The target was the helix-turn-helix conjugative transposon-like domain-containing protein.

Target sequence: MKQLFKKPSYYLISSAMDGNEKAIEKLLAFYDPYISKCCLRSLYDEYGNVYIVVDMELKGRIREALIKMILGFDIEDMNLEPEE

Starting binder sequence: MSEKEEKERVAKLAEEFKKEFEKSKAEILKEAKEEGRTDKSSIISDIMLDFLSRYLKFTQRKKLPRKIRKMLLSVAQDFLDELLEELEEFEEQ

Folding the sequences together gives this model.
């Protein structure tokens, strides 16, 4: 049971590297809980109560870095579409 | 090129990347202690960002063929899973 969904398959990774948007979304969804854990912050109010929140700006940076890792290049370089 | 040669090449690349990252992770942790940083979540995110950006720069510097990059990314995912477990234990201390 505990090895049923332990990590994305090589096929999923390969598809994501080829630019398959559904595969990329699945990889991002798999890592999303881990990324969110990396971005937890403690906020304290004036009464000393603590609130745990996700730093959304940091989460965006990590998510972008993961996309770049999957694709192997800067997304901005893709904006230079090749002519036919 | 044979699959055996490709797997050996990927294993050597993966070990080289892991060595570079582990050195950087140790430096991040050392600097955090020297600066008196107590927000473990921020240290964890610095380490995570370093892993991801370092992997990208590593693969770009090596100019790897697409097939080798796919195989290496699969191994790097194993390293990422190990790192995530380590960082979870670090946060819990």
């Amino acid at each position: 049971m505990k090895q049923l969904f332990k990590k994305p398959s090589y096929y999923l990774i390969s598809s994501a590297m080829d630019g398959n948007e559904k595969a990329i979304e699945k990889l991002l969804a798999f890592y999303d809980p881990y990324i969110s854990k990396c971005c937890l912050r403690s906020l304290y109010d004036e009464y000393g109560n603590v609130y745990i929140v996700v730093d959304m700006e940091l989460k965006g940076r990590i998510r972008e870095a993961l996309i770049k890792m999957i694709l192997g290049f800067d997304i901005e370089d893709m904006n230079l579409e090749p002519e036919e | 090129m044979s699959e055996k040669e490709e797997k050996e090449r990927v294993a050597k690349l993966a070990e080289e990347f892991k060595k570079e990252f582990e050195k950087s992770k140790a430096e991040i942790l050392k600097e955090a202690k020297e600066e008196g940083r107590t927000d473990k979540s921020s240290i964890i995110s610095d380490i995570m960002l370093d892993f991801l950006s370092r992997y990208l720069k590593f693969t770009q510097r090596k100019k790897l063929p697409r097939k080798i990059r796919k195989m290496l990314l699969s191994v790097a995912q194993d390293f990422l899973d190990e790192l995530l477990e380590e960082l979870e234990e670090f946060e819990e201390q």

All structures and binding outcomes described here were predicted computationally, and none was measured.

The first round changed binder leucine 52 to phenylalanine and leucine 84 to glycine, and the predicted strength of binding persisted. On the binder's second helix, Phe52 kept target Ala65 and Leu66 and added Ile62 and Met69. On its third helix, Gly84 gave up nearly all packing against target Tyr31 and Tyr34. Gain and loss may have cancelled, and the starting design remained the running best.

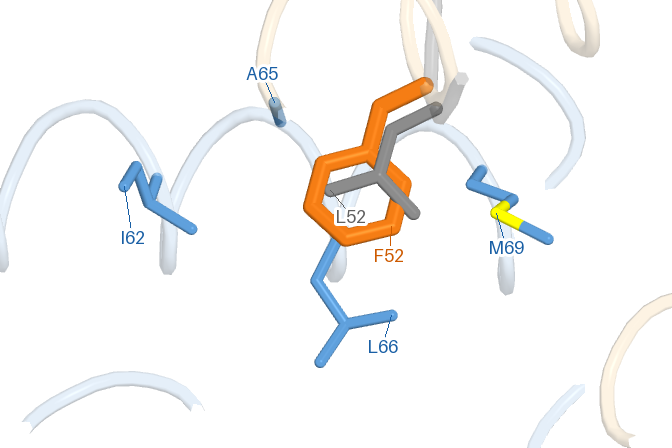
Leucine 52 to phenylalanine, with the old side chain gray, the new one orange, and target Ile62, Ala65, Leu66 and Met69 blue. Here and below, any dashes link polar atoms that lie close in one sampled model; some don't hold up in repeat predictions, and the text doesn't count them.

Per the model, serine 45 to lysine with methionine 48 to arginine probably impaired recognition. The original second-helix residues lay against target Leu58, Cys38 and Ile62. The variant could not be placed reliably, but two positive charges plausibly suited this nonpolar patch poorly.

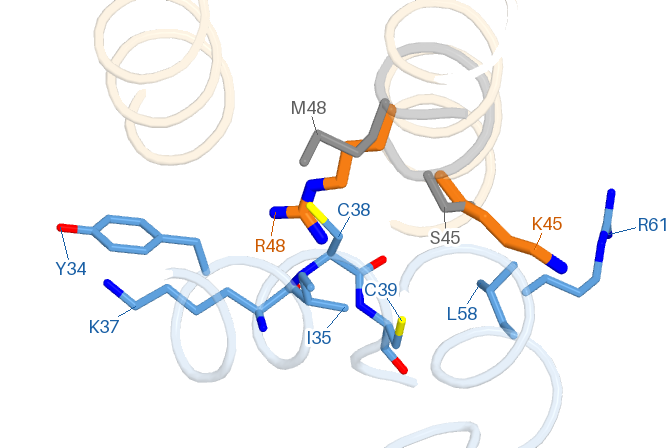
Serine 45 to lysine and methionine 48 to arginine, overlaid on the earlier pose near target Cys38, Leu58 and Arg61.

The predicted affinity conferred by alanine 76 to tyrosine, on the third helix, trailed that of the running best. Alanine had only grazed target Met69. The tyrosine's position was uncertain, though there may have been too little room for a ring.

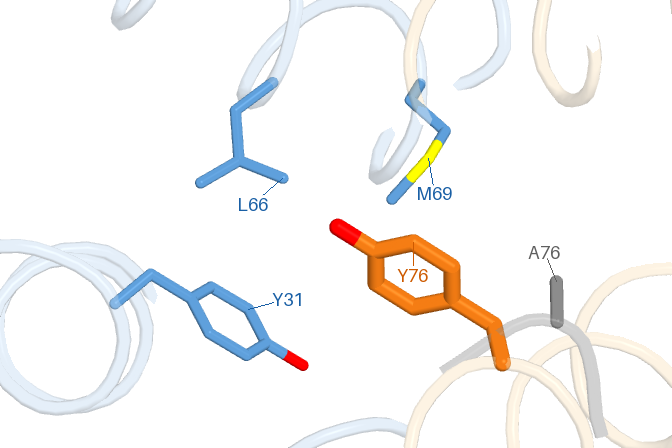
Alanine 76 to tyrosine beside target Tyr31, Leu66 and Met69.

With arginine 66 to tyrosine and arginine 69 to alanine, engagement was expected to be greatly impaired. Both third-helix arginines had rested on target Met17, and Arg66 also formed a hydrogen bond to its backbone and a salt bridge to target Asp18. Losing these contacts was a plausible cause, but no dependable pose emerged and neither mutation was tested alone.

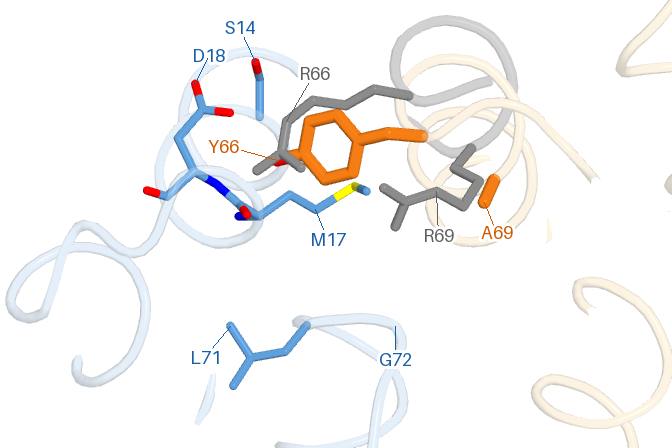
Arginine 66 to tyrosine and arginine 69 to alanine, overlaid on the earlier pose near target Met17 and Asp18.

For the leucine 73 to tyrosine variant, computed binding strength shrank sharply. This third-helix leucine had nestled among target Ile13, Met17, Met69 and Ile70. The new arrangement was unresolved, but a larger, hydroxyl-bearing ring probably fitted that hydrophobic pocket badly.

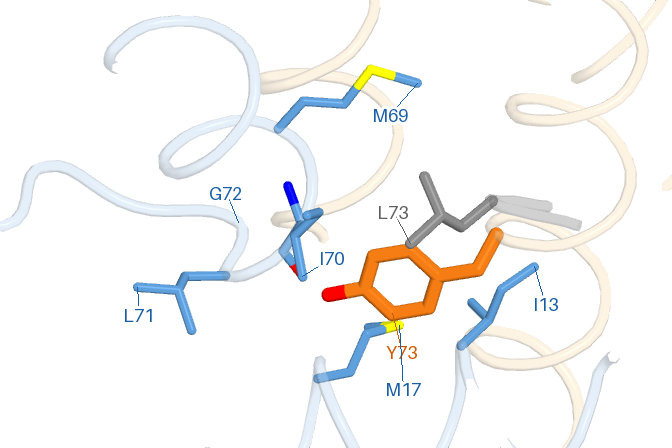
Leucine 73 to tyrosine, overlaid on the earlier pose among target Ile13, Met17, Met69 and Ile70.

In the model, glutamate 88 to lysine probably weakened recognition. The glutamate, late in the third helix, had formed a salt bridge with target Lys37. Reversing the charge presumably turned attraction into repulsion, although the variant gave no trustworthy pose.

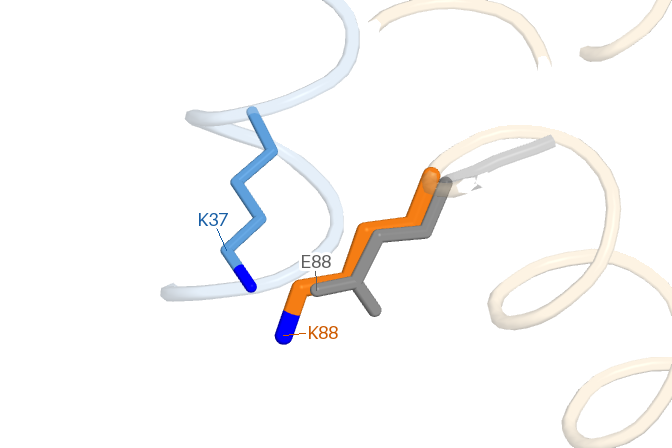
Glutamate 88 to lysine, overlaid on the earlier pose beside target Lys37.

The modelled affinity conferred by methionine 48 to leucine with leucine 84 to phenylalanine far exceeded that of the running best. Leu48 retained methionine's contacts with target Cys38 and Ile62, while Phe84 kept target Tyr31 and Tyr34 and also reached Cys38. The ring may have filled this aromatic site more fully, though the round could not apportion credit. Both mutations were carried forward.

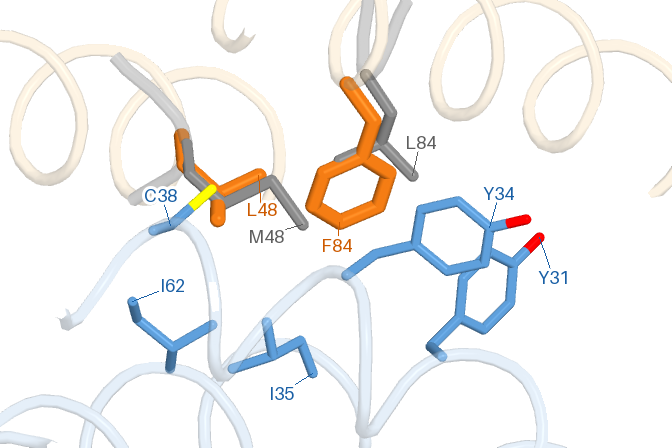
Methionine 48 to leucine and leucine 84 to phenylalanine against target Tyr31, Tyr34, Cys38 and Ile62.

When the binder took on serine 45 to lysine alone, its predicted engagement was severely impaired. Lysine still lay against target Leu58 but brought its charge close to target Arg61, and binder Ser41 lost its hydrogen bond to the backbone of target Leu40. Repulsion between like charges was the likely cause.

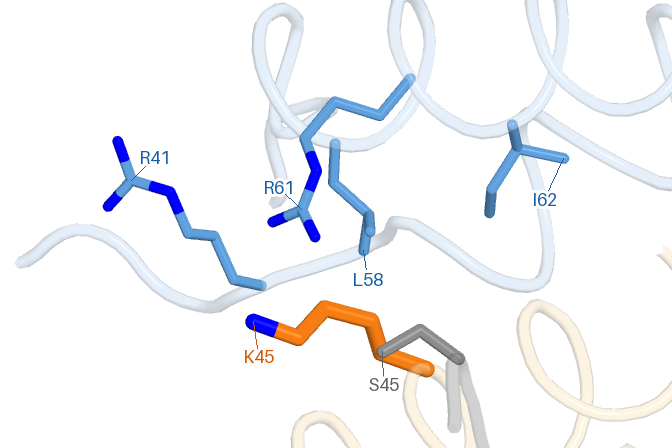
Serine 45 to lysine near target Arg41, Leu58 and Arg61.

With phenylalanine 51 to glycine and arginine 69 to tryptophan, predicted binding strength fell steeply. Phe51 had covered target Met69, while Arg69 touched target Met17 and hydrogen-bonded to the backbone of target Leu71. No reliable pose was obtained. Glycine removed packing surface and may have loosened the second helix, but the bulky tryptophan could also have been responsible.

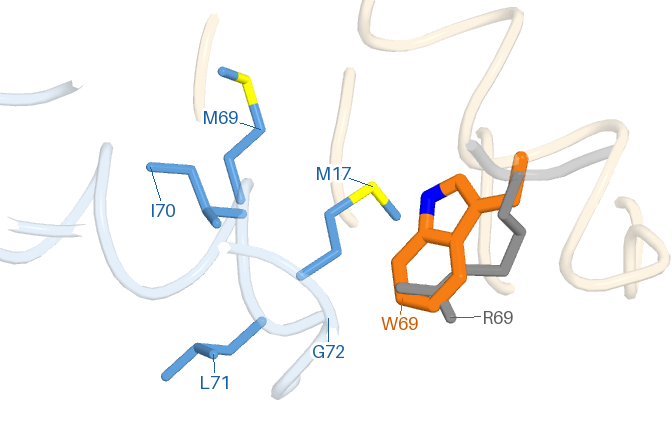
Arginine 69 to tryptophan near target Met17, Met69 and Leu71.

According to the model, returning phenylalanine 84 to leucine probably impaired recognition. Leucine held target Tyr31 and Tyr34 but lost Cys38, and a new salt bridge from binder Arg69 to target Asp74 did not make up the difference. Because Leu48 stayed in place, this round indicated that the phenylalanine itself contributed.

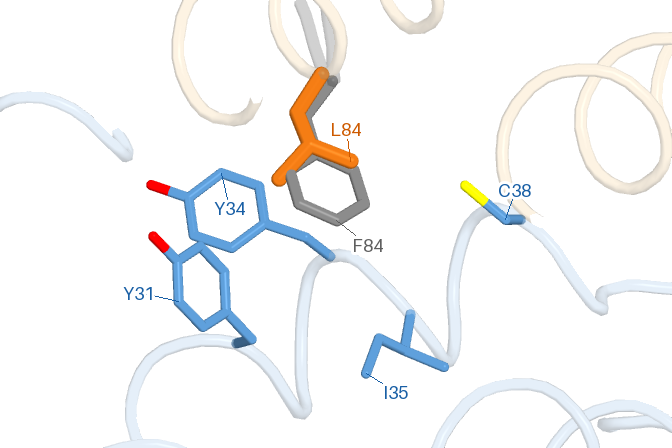
Phenylalanine 84 to leucine against target Tyr31, Tyr34 and Cys38.

The computed affinity conferred by glutamate 91 to methionine exceeded that of the running best. Near the end of the third helix, glutamate had made no steady target contact, and methionine only brushed target Lys37. The contacts did not explain the gain. The mutation was carried forward.

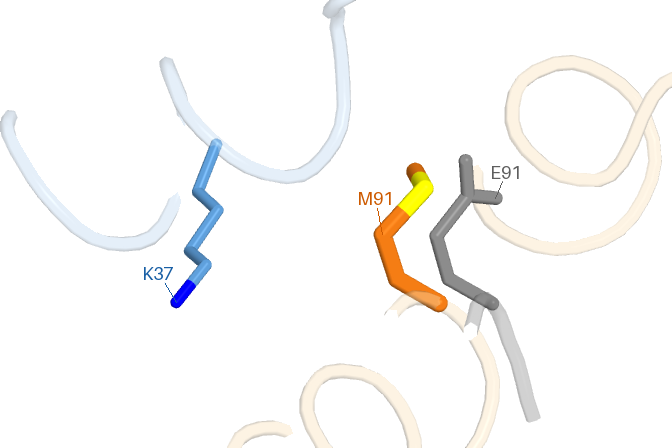
Glutamate 91 to methionine near target Lys37.

On changing phenylalanine 84 to methionine, engagement was expected to suffer. In the running best, the ring touched target Tyr31, Tyr34, Ile35 and Cys38, whereas methionine reached only the tyrosines. A flexible chain apparently covered this site less completely than a broad, flat ring.

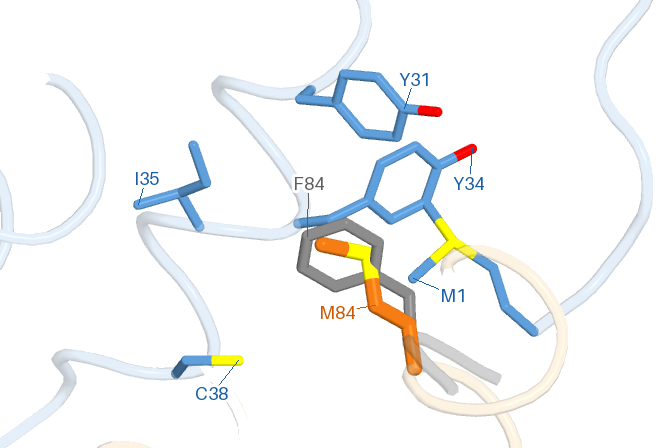
Phenylalanine 84 to methionine against target Tyr31, Tyr34, Ile35 and Cys38.

For the glutamine 77 to phenylalanine variant, predicted binding strength grew. Midway along the third helix, glutamine had touched target Pro8 and Ile13 and hydrogen-bonded to Tyr31. Phenylalanine instead lodged among target Ile13, Leu27, Tyr31, Leu66, Met69 and Ile70. Filling this hydrophobic pocket seemingly outweighed losing both the hydrogen bond and binder Leu80's packing on target Tyr31. The mutation joined the running best.

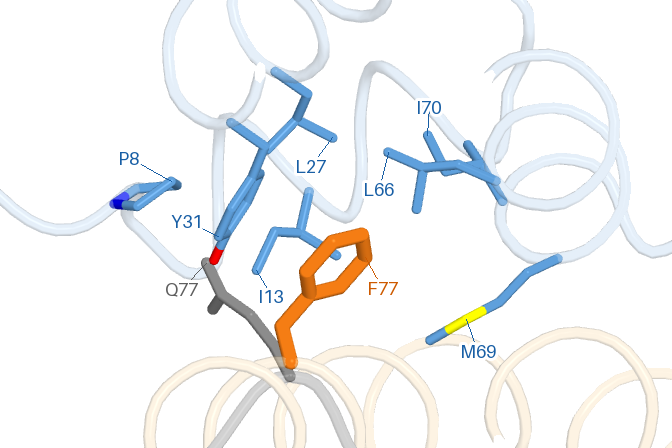
Glutamine 77 to phenylalanine among target Ile13, Leu27, Tyr31, Leu66, Met69 and Ile70.

Per the model, leucine 48 to tryptophan with lysine 70 to tryptophan probably impaired recognition. Trp48 added contacts with target Tyr34 and Ile35. Trp70 gained target Ile13 and a hydrogen bond to the Tyr10 backbone, but forfeited lysine's bonds to target Ser14 and Asp18. Binder Phe77 and Phe84 also lost target Leu27 and Tyr31, respectively, suggesting that the added bulk disturbed existing packing. Neither mutation could be singled out.

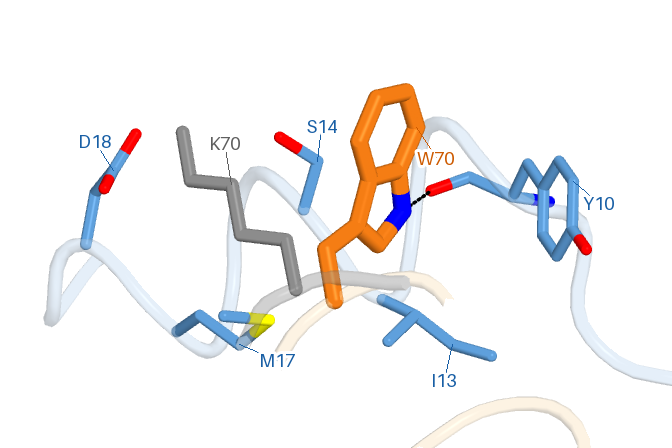
Lysine 70 to tryptophan near target Tyr10, Ser14, Met17 and Asp18.

The predicted affinity conferred by leucine 52 to phenylalanine alone roughly equalled that of the running best. The ring kept target Ala65 and Leu66 and added Met69, and hydrogen bonds to the target backbone appeared elsewhere. These extra contacts brought no clear benefit, and leucine was retained.

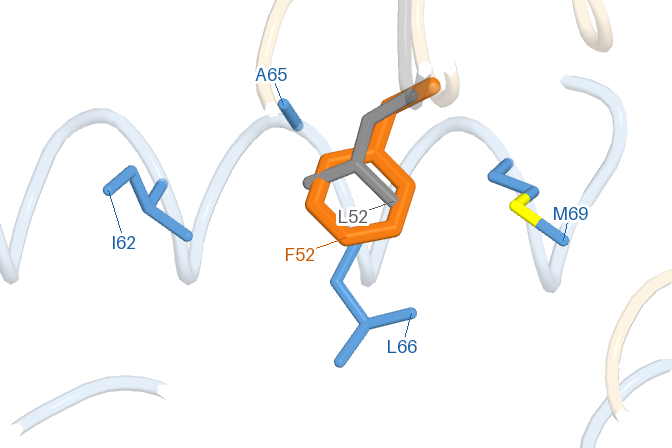
Leucine 52 to phenylalanine beside target Ala65, Leu66 and Met69.

When the binder took on arginine 66 to lysine and phenylalanine 84 to leucine, its modelled engagement was about preserved. Lys66 kept the salt bridge to target Asp18 and the packing on Met17, but lost the backbone hydrogen bond. Leu84 lost target Ile35 and Cys38, while binder Leu80 regained target Tyr31. Why leucine was tolerated this time was unclear, since both Lys66 and the changed background could have mattered. Neither mutation was kept.

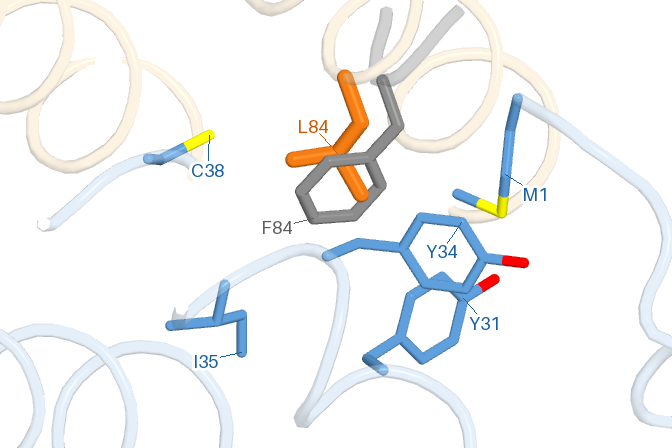
Phenylalanine 84 to leucine beside target Tyr31, Tyr34, Ile35 and Cys38.

For the leucine 80 to lysine variant, computed binding strength shrank. Leucine had lightly touched target Tyr31 and Leu66. Lysine packed against Tyr31 and hydrogen-bonded to it, but binder Phe84 lost target Ile35. A charge beside this hydrophobic cluster probably cost more than the new bond returned.

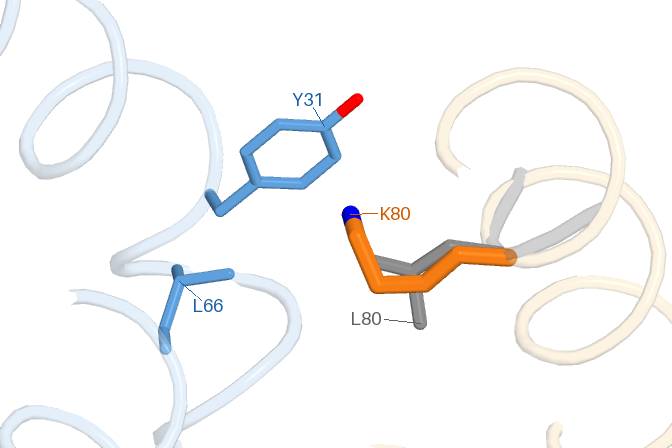
Leucine 80 to lysine near target Tyr31 and Leu66.

In the model, serine 42 to alanine probably left recognition intact. This second-helix serine had only skimmed target Arg41, and alanine made no lasting contact, so the hydroxyl appeared dispensable. The running best was unchanged.

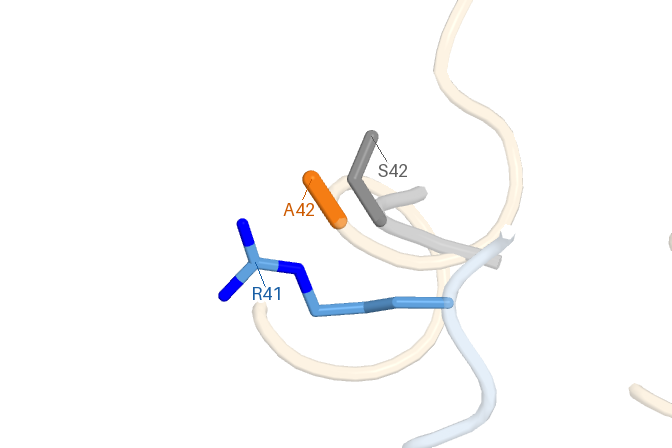
Serine 42 to alanine near target Arg41.

The best design overall carried methionine 48 to leucine, glutamine 77 to phenylalanine, leucine 84 to phenylalanine and glutamate 91 to methionine. Its predicted binding ranked far above that of the start, and its interface was modelled with confidence.

Final binder sequence: MSEKEEKERVAKLAEEFKKEFEKSKAEILKEAKEEGRTDKSSIISDILLDFLSRYLKFTQRKKLPRKIRKMLLSVAFDFLDELFEELEEFMEQ

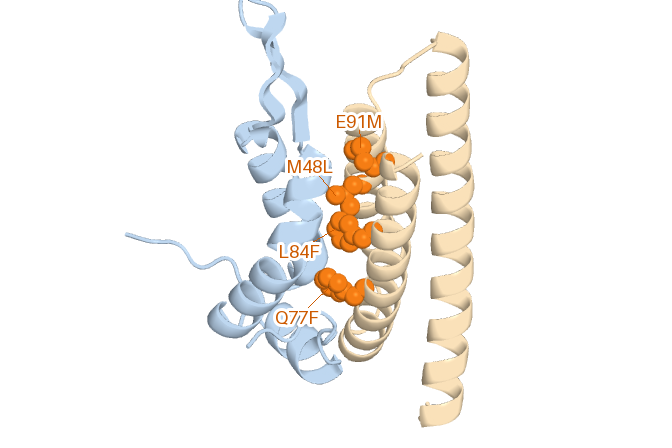
The final complex, with the target pale blue, the binder pale orange and side chains differing from the start as orange spheres.

Taken together, the predictions favored a hydrophobic face spread over two binder helices. On the third helix, they preferred leucine at 73, phenylalanine at 77 in the pocket around target Leu27 and Ile70, and phenylalanine at 84 against target Tyr31 and Tyr34, although smaller residues at 84 were tolerated in some paired mutations. On the second helix, Leu48, Phe51 and either leucine or phenylalanine at 52 covered target Cys38, Ile62, Leu66 and Met69. Methionine was preferred to glutamate at 91, for no evident structural reason.

Around that face, the favored designs kept complementary charges, with positive side chains at binder positions 66 and 70 for target Asp18 and glutamate at 88 for target Lys37. The predictions disfavored lysine at 45, 80 or 88 and tyrosine at 73 or 76, as well as paired mutations that placed arginine or tryptophan at 48 or removed Arg69. Added bulk appeared to help where it filled available nonpolar space, but extra contacts alone did not ensure stronger predicted binding.